The target was an HAD-IB family hydrolase from Robiginitomaculaceae.

Target sequence: MRWSLMRRTRPDLEKMAGAFADAEIRSGLRPGGRAALAYHRDRGDHILIASAGVDLIVGPIAERLKVDGVVCTQMAWKADRLEDRFASENCYGDAKRAAVTSYLIANNLTGPTVFYTDSRADFALLPIMDQTIVVDPKAKTRADAQNLSLPIQHWAKSEGGFEPAPQMTKS

Starting antibody Fv, numbered sequentially along each chain: VH: EVQLVESGGGLVQPGGSLRLSCAASGFTLNNYALDWVRQAPGKGLEWVADVNPYDGLIIYNQRFKGRFTLSVDRSKNTLYLQMNSLRAEDTAVYYCARRENNKPGLDYWGQGTLVTVSS VL: DIQMTQSPSSLSASVGDRVTITCKASQDIMIFLAWYQQKPGKAPKLLIYSSFLLETGVPSRFSGSGSGTDFTLTISSLQPEDFATYYCQQNWDKPYTFGQGTKVEIK

Co-folded model of the target and the binder:
């Protein structure tokens, strides 16, 4: 995805993205999402955001959520100016699976994995994850999750939406 | 050791009924979908039904709906297939198999139990 | 229902041969395709899941590829224990469906 903000400097774009991130966290983060982050953080788990969004937008959100890493679409820059191209592939489907795989290897992350998603495109990642939970799916994605026998959770609920996945041990 | 043991097969006349059992051991049902798959003698494989471990949802191959009923006894780790109104074409080996939610392949199969529908 | 069509229905091959079996889905199933091996009198054995991932304990001479509608199982160097019937199965949409099978026989 390319932004039509190419005539602005990097500091200006980052300030605008920061203000957007603050608003999204204040009003857009679901109760179940807050519970899941708290649960994994309390356990000392490595928390990774994997998103098709671009680093300009995803980065500030990930920073404010204090996650350990981000895998997303990289924007191209020339000096302080945004170019009209990506520096990386669009991070979805097979490309997202490849990027997450590379991240796990580079960071020596060999423990059990739990993957949370609301998108059928992310089902391409199932082969590299130990557990997958489908969150607040729309009707078509709900049907797909049922066809794959995946657990579904409702994180928009004010309470009780998040349930920790059963513990797995990799040998 | 993971095991799935089918039982309850046998000879039955057309129109009759039979209840198949699949006893699971070496794993808990809450992490795995359980499937029934059948194979007529000398023929290919046909999916019958499964149960979702997380919400208990049962989905049937529609060609058997109304005649076959799947149920689970979680206290015994046992899956059942109640087959009613049996026909000659239901003659097959019936397998119980399991599937992880992130590895959508049937990674363990029982030995199968033979159902013969003949007058 | 999603139809799965295997090719060929049977083949004859010698030990050491490279064997290729194809499976075609009647609609897009992404990567949700499994391959099984079955020997007479035995239950099927999972070889490949998610089109290309090798199940634990399966020899590396087996490989899978494909996405969407066209899928391939390859045995790079056929061994005596590989003479069996092979099935593909889509597990994207219920009812899950199997190909008709490919019998691999000794030449």
């Amino acid at each position: 995805m390319r932004w039509s903000l190419m005539r602005r400097t990097r500091p200006d774009l980052e300030k605008m993205a920061g203000a957007f991130a603050d608003a999204e966290i204040r009003s857009g983060l679901r109760p179940g999402g807050r519970a899941a982050l708290a649960y994994h953080r309390d356990r000392g788990d490595h928390i990774l955001i994997a998103s098709a969004g671009v680093d300009l937008i995803v980065g500030p959100i990930a920073e404010r959520l204090k996650v350990d890493g981000v895998v997303c679409t990289q924007m191209a820059w020339k000096a302080d100016r945004l170019e009209d191209r990506f520096a990386s592939e669009n991070c979805y489907g097979d490309a997202k699976r490849a990027a997450v795989t590379s991240y796990l290897i580079a960071n020596n992350l060999t423990g059990p994995t739990v993957f949370y998603t609301d998108s059928r495109a992310d089902f391409a990642l199932l082969p590299i994850m130990d557990q997958t939970i489908v969150v607040d799916p729309k009707a078509k994605t709900r049907a797909d999750a049922q066809n794959l026998s995946l657990p579904i959770q409702h994180w928009a609920k004010s309470e009780g939406g998040f349930e920790p996945a059963p513990q797995m041990t990799k040998s | 050791e993971v095991q799935l043991v089918e039982s309850g097969g046998g000879l039955v006349q057309p129109g009759g009924s039979l209840r198949l059992s699949c006893a699971a051991s070496g794993f808990t049902l809450n992490n795995y979908a359980l499937d029934w798959v059948r194979q007529a003698p000398g023929k290919g494989l046909e999916w019958v039904a499964d149960v979702n471990p997380y919400d208990g949802l049962i989905i049937y191959n529609q060609r058997f709906k109304g005649r076959f009923t799947l149920s689970v006894d979680r206290s015994k780790n046992t899956l059942y297939l109640q087959m009613n109104s049996l026909r000659a074409e239901d003659t097959a080996v019936y397998y119980c198999a399991r599937r992880e939610n992130n590895k959508p392949g049937l990674d363990y199969w029982g030995q199968g139990t033979l159902v013969t529908v003949s007058s | 229902d999603i139809q799965m069509t295997q090719s060929p229905s049977s083949l004859s091959a010698s030990v050491g041969d490279r064997v290729t079996i194809t499976c075609k889905a009647s609609q897009d199933i992404m990567i949700f395709l499994a391959w099984y091996q079955q020997k007479p009198g035995k239950a099927p054995k999972l070889l490949i899941y998610s089109s290309f991932l090798l199940e634990t304990g399966v020899p590396s001479r087996f490989s899978g590829s494909g996405s969407g509608t066209d899928f391939t199982l390859t045995i790079s160097s056929l061994q005596p224990e590989d003479f069996a019937t092979y099935y593909c199965q889509q597990n994207w949409d219920k009812p899950y469906t199997f190909g008709q099978g490919t019998k691999v026989e000794i030449k």

All structures and binding changes here were computed, not measured.

## Step 1

With heavy N101R and light S50N and F52V, predicted binding fell sharply. The original residues had rested against target Leu150, Pro127 and Arg97, respectively. The variant could not be placed reliably, leaving the cause unresolved.

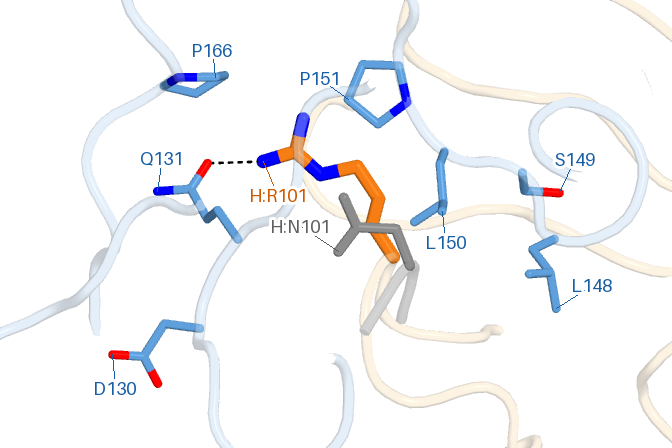
Heavy N101R near target Gln131, Leu150 and Pro151, with the old side chain gray, the new one orange and target residues blue. In every panel, a dashed line is a polar contact in that particular model; the text goes by what most predictions agree on, which may be fewer bonds.

## Step 2

Modelled binding with heavy N31D and light F32A, S50K and L53I worsened greatly, and no dependable structure emerged. In CDR-L1, light Phe32 had covered target Phe123, Leu126 and Leu148. Alanine probably left this hydrophobic patch exposed, though the changes at light 50 and 53, beside target Pro127, may also have mattered.

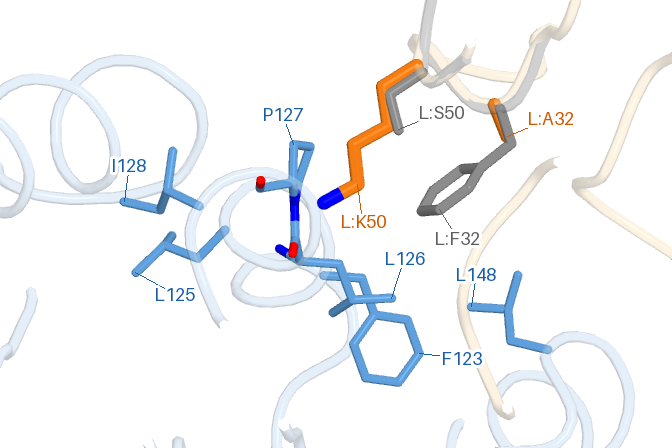
Light S50K and F32A, overlaid on the earlier pose, near target Phe123, Leu126 and Pro127.

## Step 3

In this binder, heavy E100Y and N101Q boosted predicted binding, and the variant became the incumbent. In CDR-H3, Tyr100 hydrogen-bonded to the backbone of target Asp130, whereas glutamate had made no lasting contact. Gln101 traded asparagine's contact with target Leu150 for packing against Gln131 and Pro151 and a hydrogen bond to the Thr132 backbone. Longer reach may have helped, as may removing a negative charge near an aspartate.

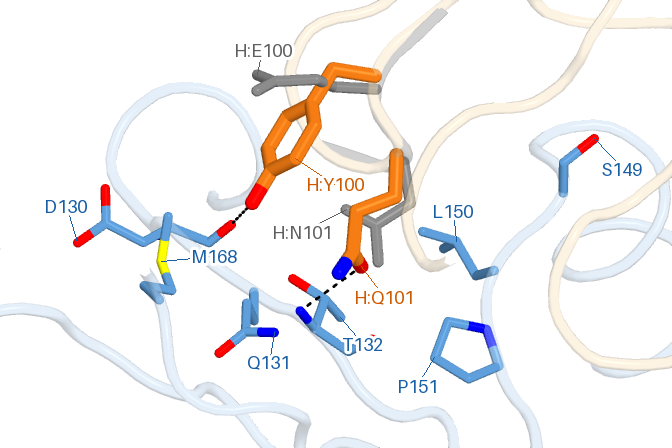
Heavy N101Q and E100Y with target Asp130, Gln131, Thr132 and Pro151.

## Step 4

Once heavy N52F, R99K and P104F and light N91L were introduced, binding was expected to increase, and all were carried forward. In CDR-H2, heavy Phe52 extended asparagine's contact with target Ser149 across Leu150 and Pro151. Heavy Phe104 reached target Leu126 and Leu148, which proline had not engaged, and heavy Lys99 hydrogen-bonded to the Leu148 backbone. Light Leu91 stayed peripheral. Burying more nonpolar surface plausibly contributed, although no substitution was tested alone.

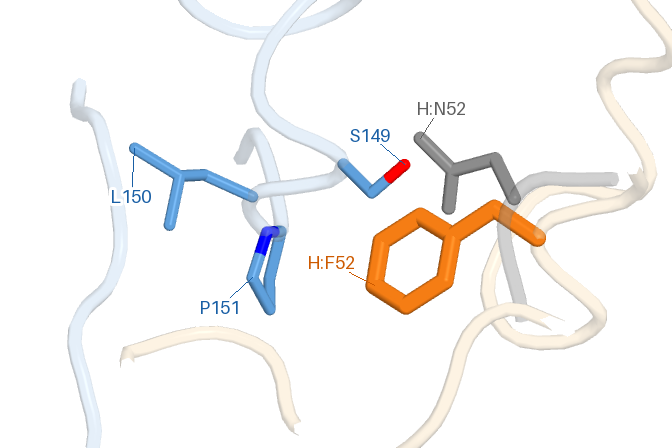
Heavy N52F with target Ser149, Leu150 and Pro151.

## Step 5

Predicted binding with heavy A33D and Y54V and light Y96L worsened. Heavy Asp33 gained a hydrogen bond to target Ser149, but heavy Val54 lost tyrosine's packing on target Pro151 and its hydrogen bond to Gln153. Light Leu96, lacking a hydroxyl, gave up the bond to the target Asn147 backbone. These losses apparently outweighed the gain.

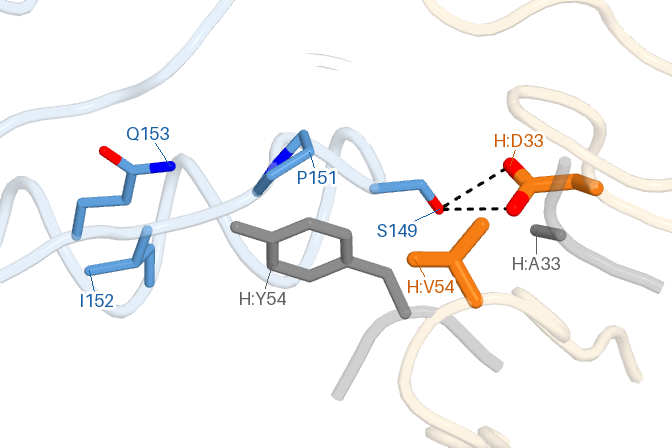
Heavy Y54V and A33D near target Ser149, Pro151 and Gln153.

## Step 6

Heavy Y54F and F104I with light M30L and L91A greatly reduced predicted binding. Heavy Phe54 still lay on target Pro151 but could not hydrogen-bond to Gln153. Heavy Ile104 only grazed target Leu148, as did light Ala91, and light Leu30 lost methionine's contact with target Phe123. Even conservative substitutions appeared to cost useful reach.

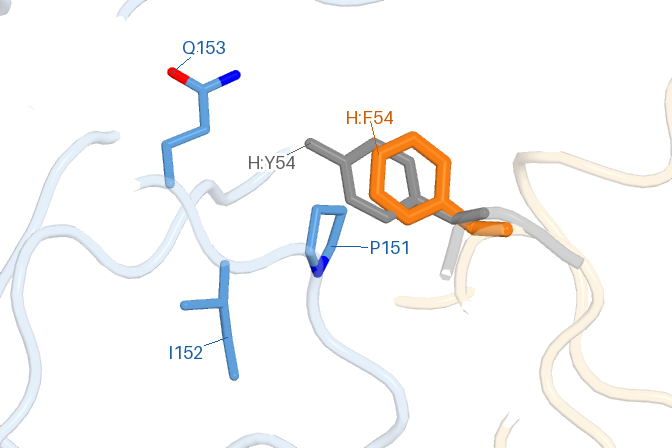
Heavy Y54F near target Pro151 and Gln153.

## Step 7

With heavy F104L and light F32L, binding was expected to drop steeply. Both phenylalanines had pressed against target Leu126 and Leu148, whereas the leucines made only glancing contact. Light Trp92 also lost its packing on target Leu148. Hydrophobicity alone seemed insufficient for this patch, which probably needed the breadth of aromatic rings.

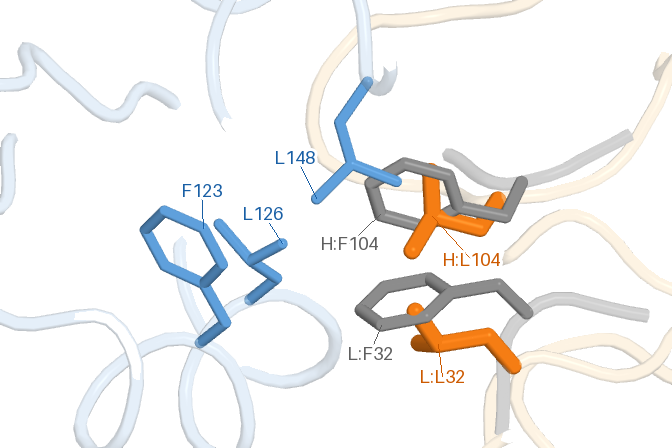
Heavy F104L and light F32L near target Phe123, Leu126 and Leu148.

## Step 8

Modelled binding with heavy A33S and I59F and light L53K and D93R roughly held, so the incumbent stayed. Light Arg93 exchanged a hydrogen bond to target Asn147 for a salt bridge with Asp144, but approached the like-charged Arg120. Heavy Phe59 gained packing on target Gln146, while light Lys53 loosened the contact with target Pro127. Gains and losses may have cancelled.

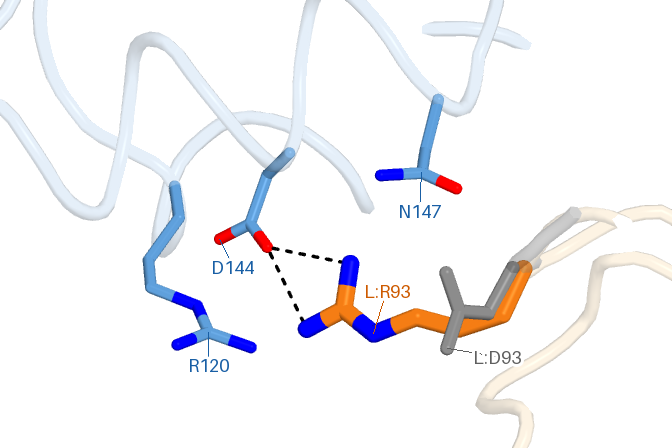
Light D93R with target Arg120, Asp144 and Asn147.

## Step 9

Heavy F52I and F104Y reduced predicted binding. Heavy Ile52 contacted target Gln146 and Ser149, abandoning Leu150 and Pro151. Heavy Tyr104 preserved the leucine packing and hydrogen-bonded to the target Leu148 backbone, but heavy Lys99 lost its bond there. The hydroxyl thus seemed to replace an interaction rather than add one.

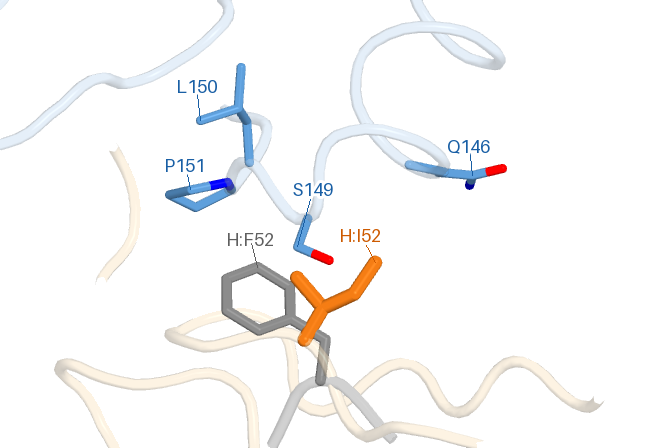
Heavy F52I near target Gln146, Ser149, Leu150 and Pro151.

## Step 10

Once heavy F52Q, Y54G and F104L were made, binding was expected to decrease sharply. Heavy Gln52 found the target Gln146 backbone, but neither it nor heavy Gly54 covered Pro151. Heavy Leu104 retained target Leu148 and lost Leu126. A new hydrogen bond evidently could not offset removing these rings.

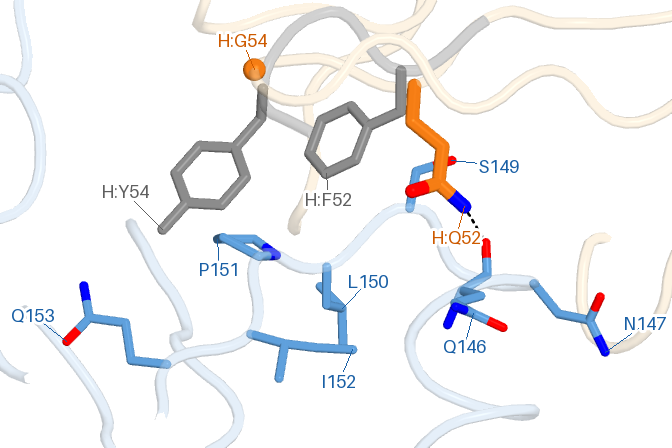
Heavy F52Q and Y54G near target Gln146, Pro151 and Gln153.

## Step 11

Predicted binding with heavy F52W and light K94S worsened greatly, and the variant had no trustworthy placement. In CDR-L3, light Lys94 had hydrogen-bonded to target Ser149 and the Gln146 backbone, a span probably beyond serine. Tryptophan may also have been too bulky for phenylalanine's site.

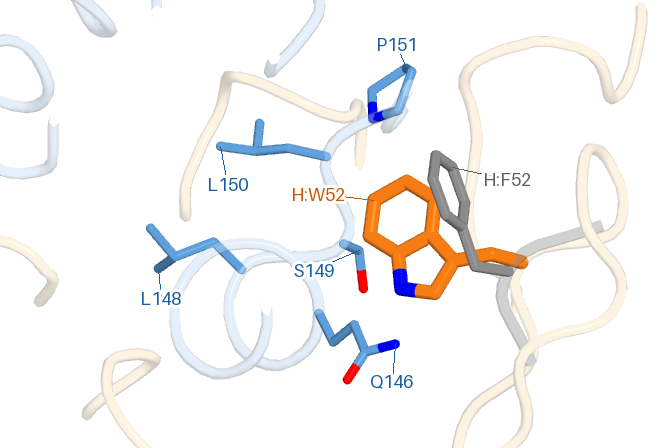
Heavy F52W, overlaid on the earlier pose, near target Ser149, Leu150 and Pro151.

## Step 12

In this binder, heavy F104Y and light L53R lowered predicted binding. Heavy Tyr104 still packed against target Leu126 and Leu148, while light Arg53 replaced leucine's packing on target Pro127 with a hydrogen bond to its backbone. The contacts did not clearly explain the decline, though a hydroxyl may be costly to bury beside leucines.

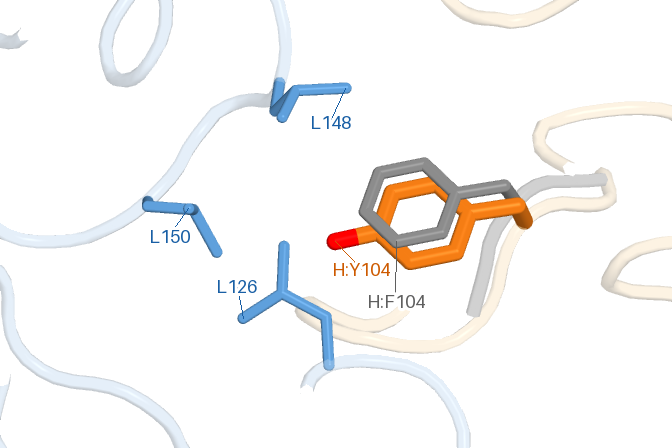
Heavy F104Y near target Leu126, Leu148 and Leu150.

## Step 13

With heavy A33H, Y54I, I59L and Q101S, binding was expected to fall far below the incumbent's. No credible complex was obtained. Heavy Tyr54 and Gln101 had both packed against target Pro151 and hydrogen-bonded nearby, roles their smaller replacements probably could not fill. Heavy His33 might also have crowded target Ser149.

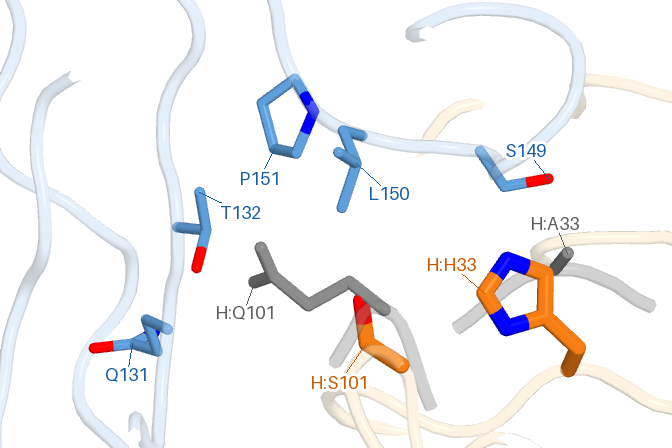
Heavy Q101S and A33H, overlaid on the earlier pose, near target Thr132, Ser149 and Pro151.

## Step 14

Modelled binding with heavy G26L and N30L and light D93S improved, giving a new incumbent. In CDR-H1, heavy Leu30 reached target Pro166, where asparagine had made no stable contact. Heavy Tyr54 joined it, and heavy Asn31 gained hydrogen bonds to target Gln131 and the Gln167 backbone. Heavy Leu26 stayed out of contact, and light Ser93 gave up the hydrogen bond to target Asn147. The wider heavy-chain footprint was a plausible source of the gain.

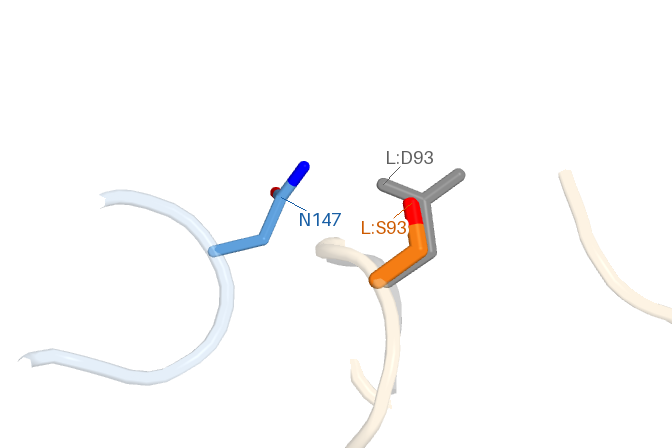
Light D93S beside target Asn147.

## Step 15

Heavy L30F and light K94N greatly reduced predicted binding. Heavy Phe30 spread over target Ile133, Pro151, Ala165 and Pro166, but heavy Asn31 lost its bond to target Gln167, and heavy Tyr54 lost Gln153 and Pro166. Light Asn94 bonded only to target Asn147, forfeiting lysine's links to Gln146 and Ser149. The ring may have displaced its neighbours, or the shorter asparagine may have been responsible.

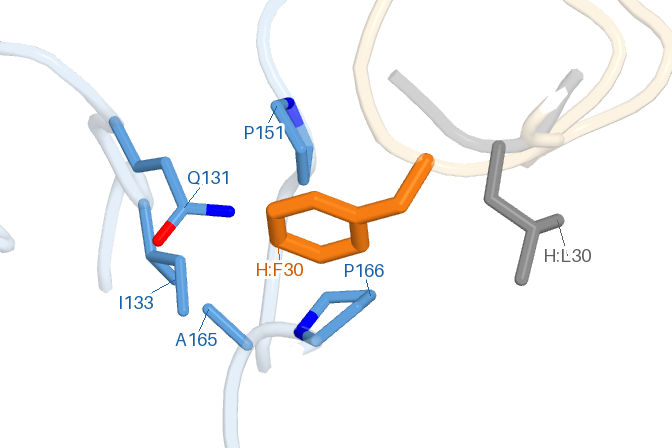
Heavy L30F with target Ile133, Pro151, Ala165 and Pro166.

## Final design

The best design came from step 14 and was predicted to bind far better than the start. It carried heavy G26L, N30L, N52F, R99K, E100Y, N101Q and P104F, and light N91L and D93S.

Final sequence: VH: EVQLVESGGGLVQPGGSLRLSCAASLFTLLNYALDWVRQAPGKGLEWVADVFPYDGLIIYNQRFKGRFTLSVDRSKNTLYLQMNSLRAEDTAVYYCARKYQNKFGLDYWGQGTLVTVSS VL: DIQMTQSPSSLSASVGDRVTITCKASQDIMIFLAWYQQKPGKAPKLLIYSSFLLETGVPSRFSGSGSGTDFTLTISSLQPEDFATYYCQQLWSKPYTFGQGTKVEIK

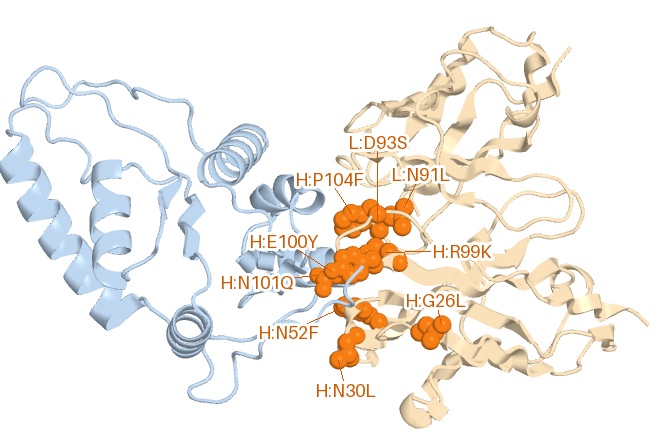
The final complex, with the target pale blue, the binder pale orange and side chains changed from the start as orange spheres.

The predictions favored aromatic cover for the target's hydrophobic patch at Phe123, Leu126 and Leu148, supplied by heavy Phe104 and light Phe32 and Trp92. Around target Pro151 and Pro166, they favored heavy Phe52, Tyr54 and Leu30.

Elsewhere they favored polar side chains able to reach the target's backbone: heavy Tyr100, Gln101 and Asn102 along target Leu126 to Thr132, and heavy Lys99 with light Lys94 and Tyr96 along target Gln146 to Ser149.

Although substitutions were always tested in combination, the predictions argued against shrinking the interface rings, shortening light Lys94, adding a hydroxyl at heavy 104, or trading established packing for an isolated hydrogen bond.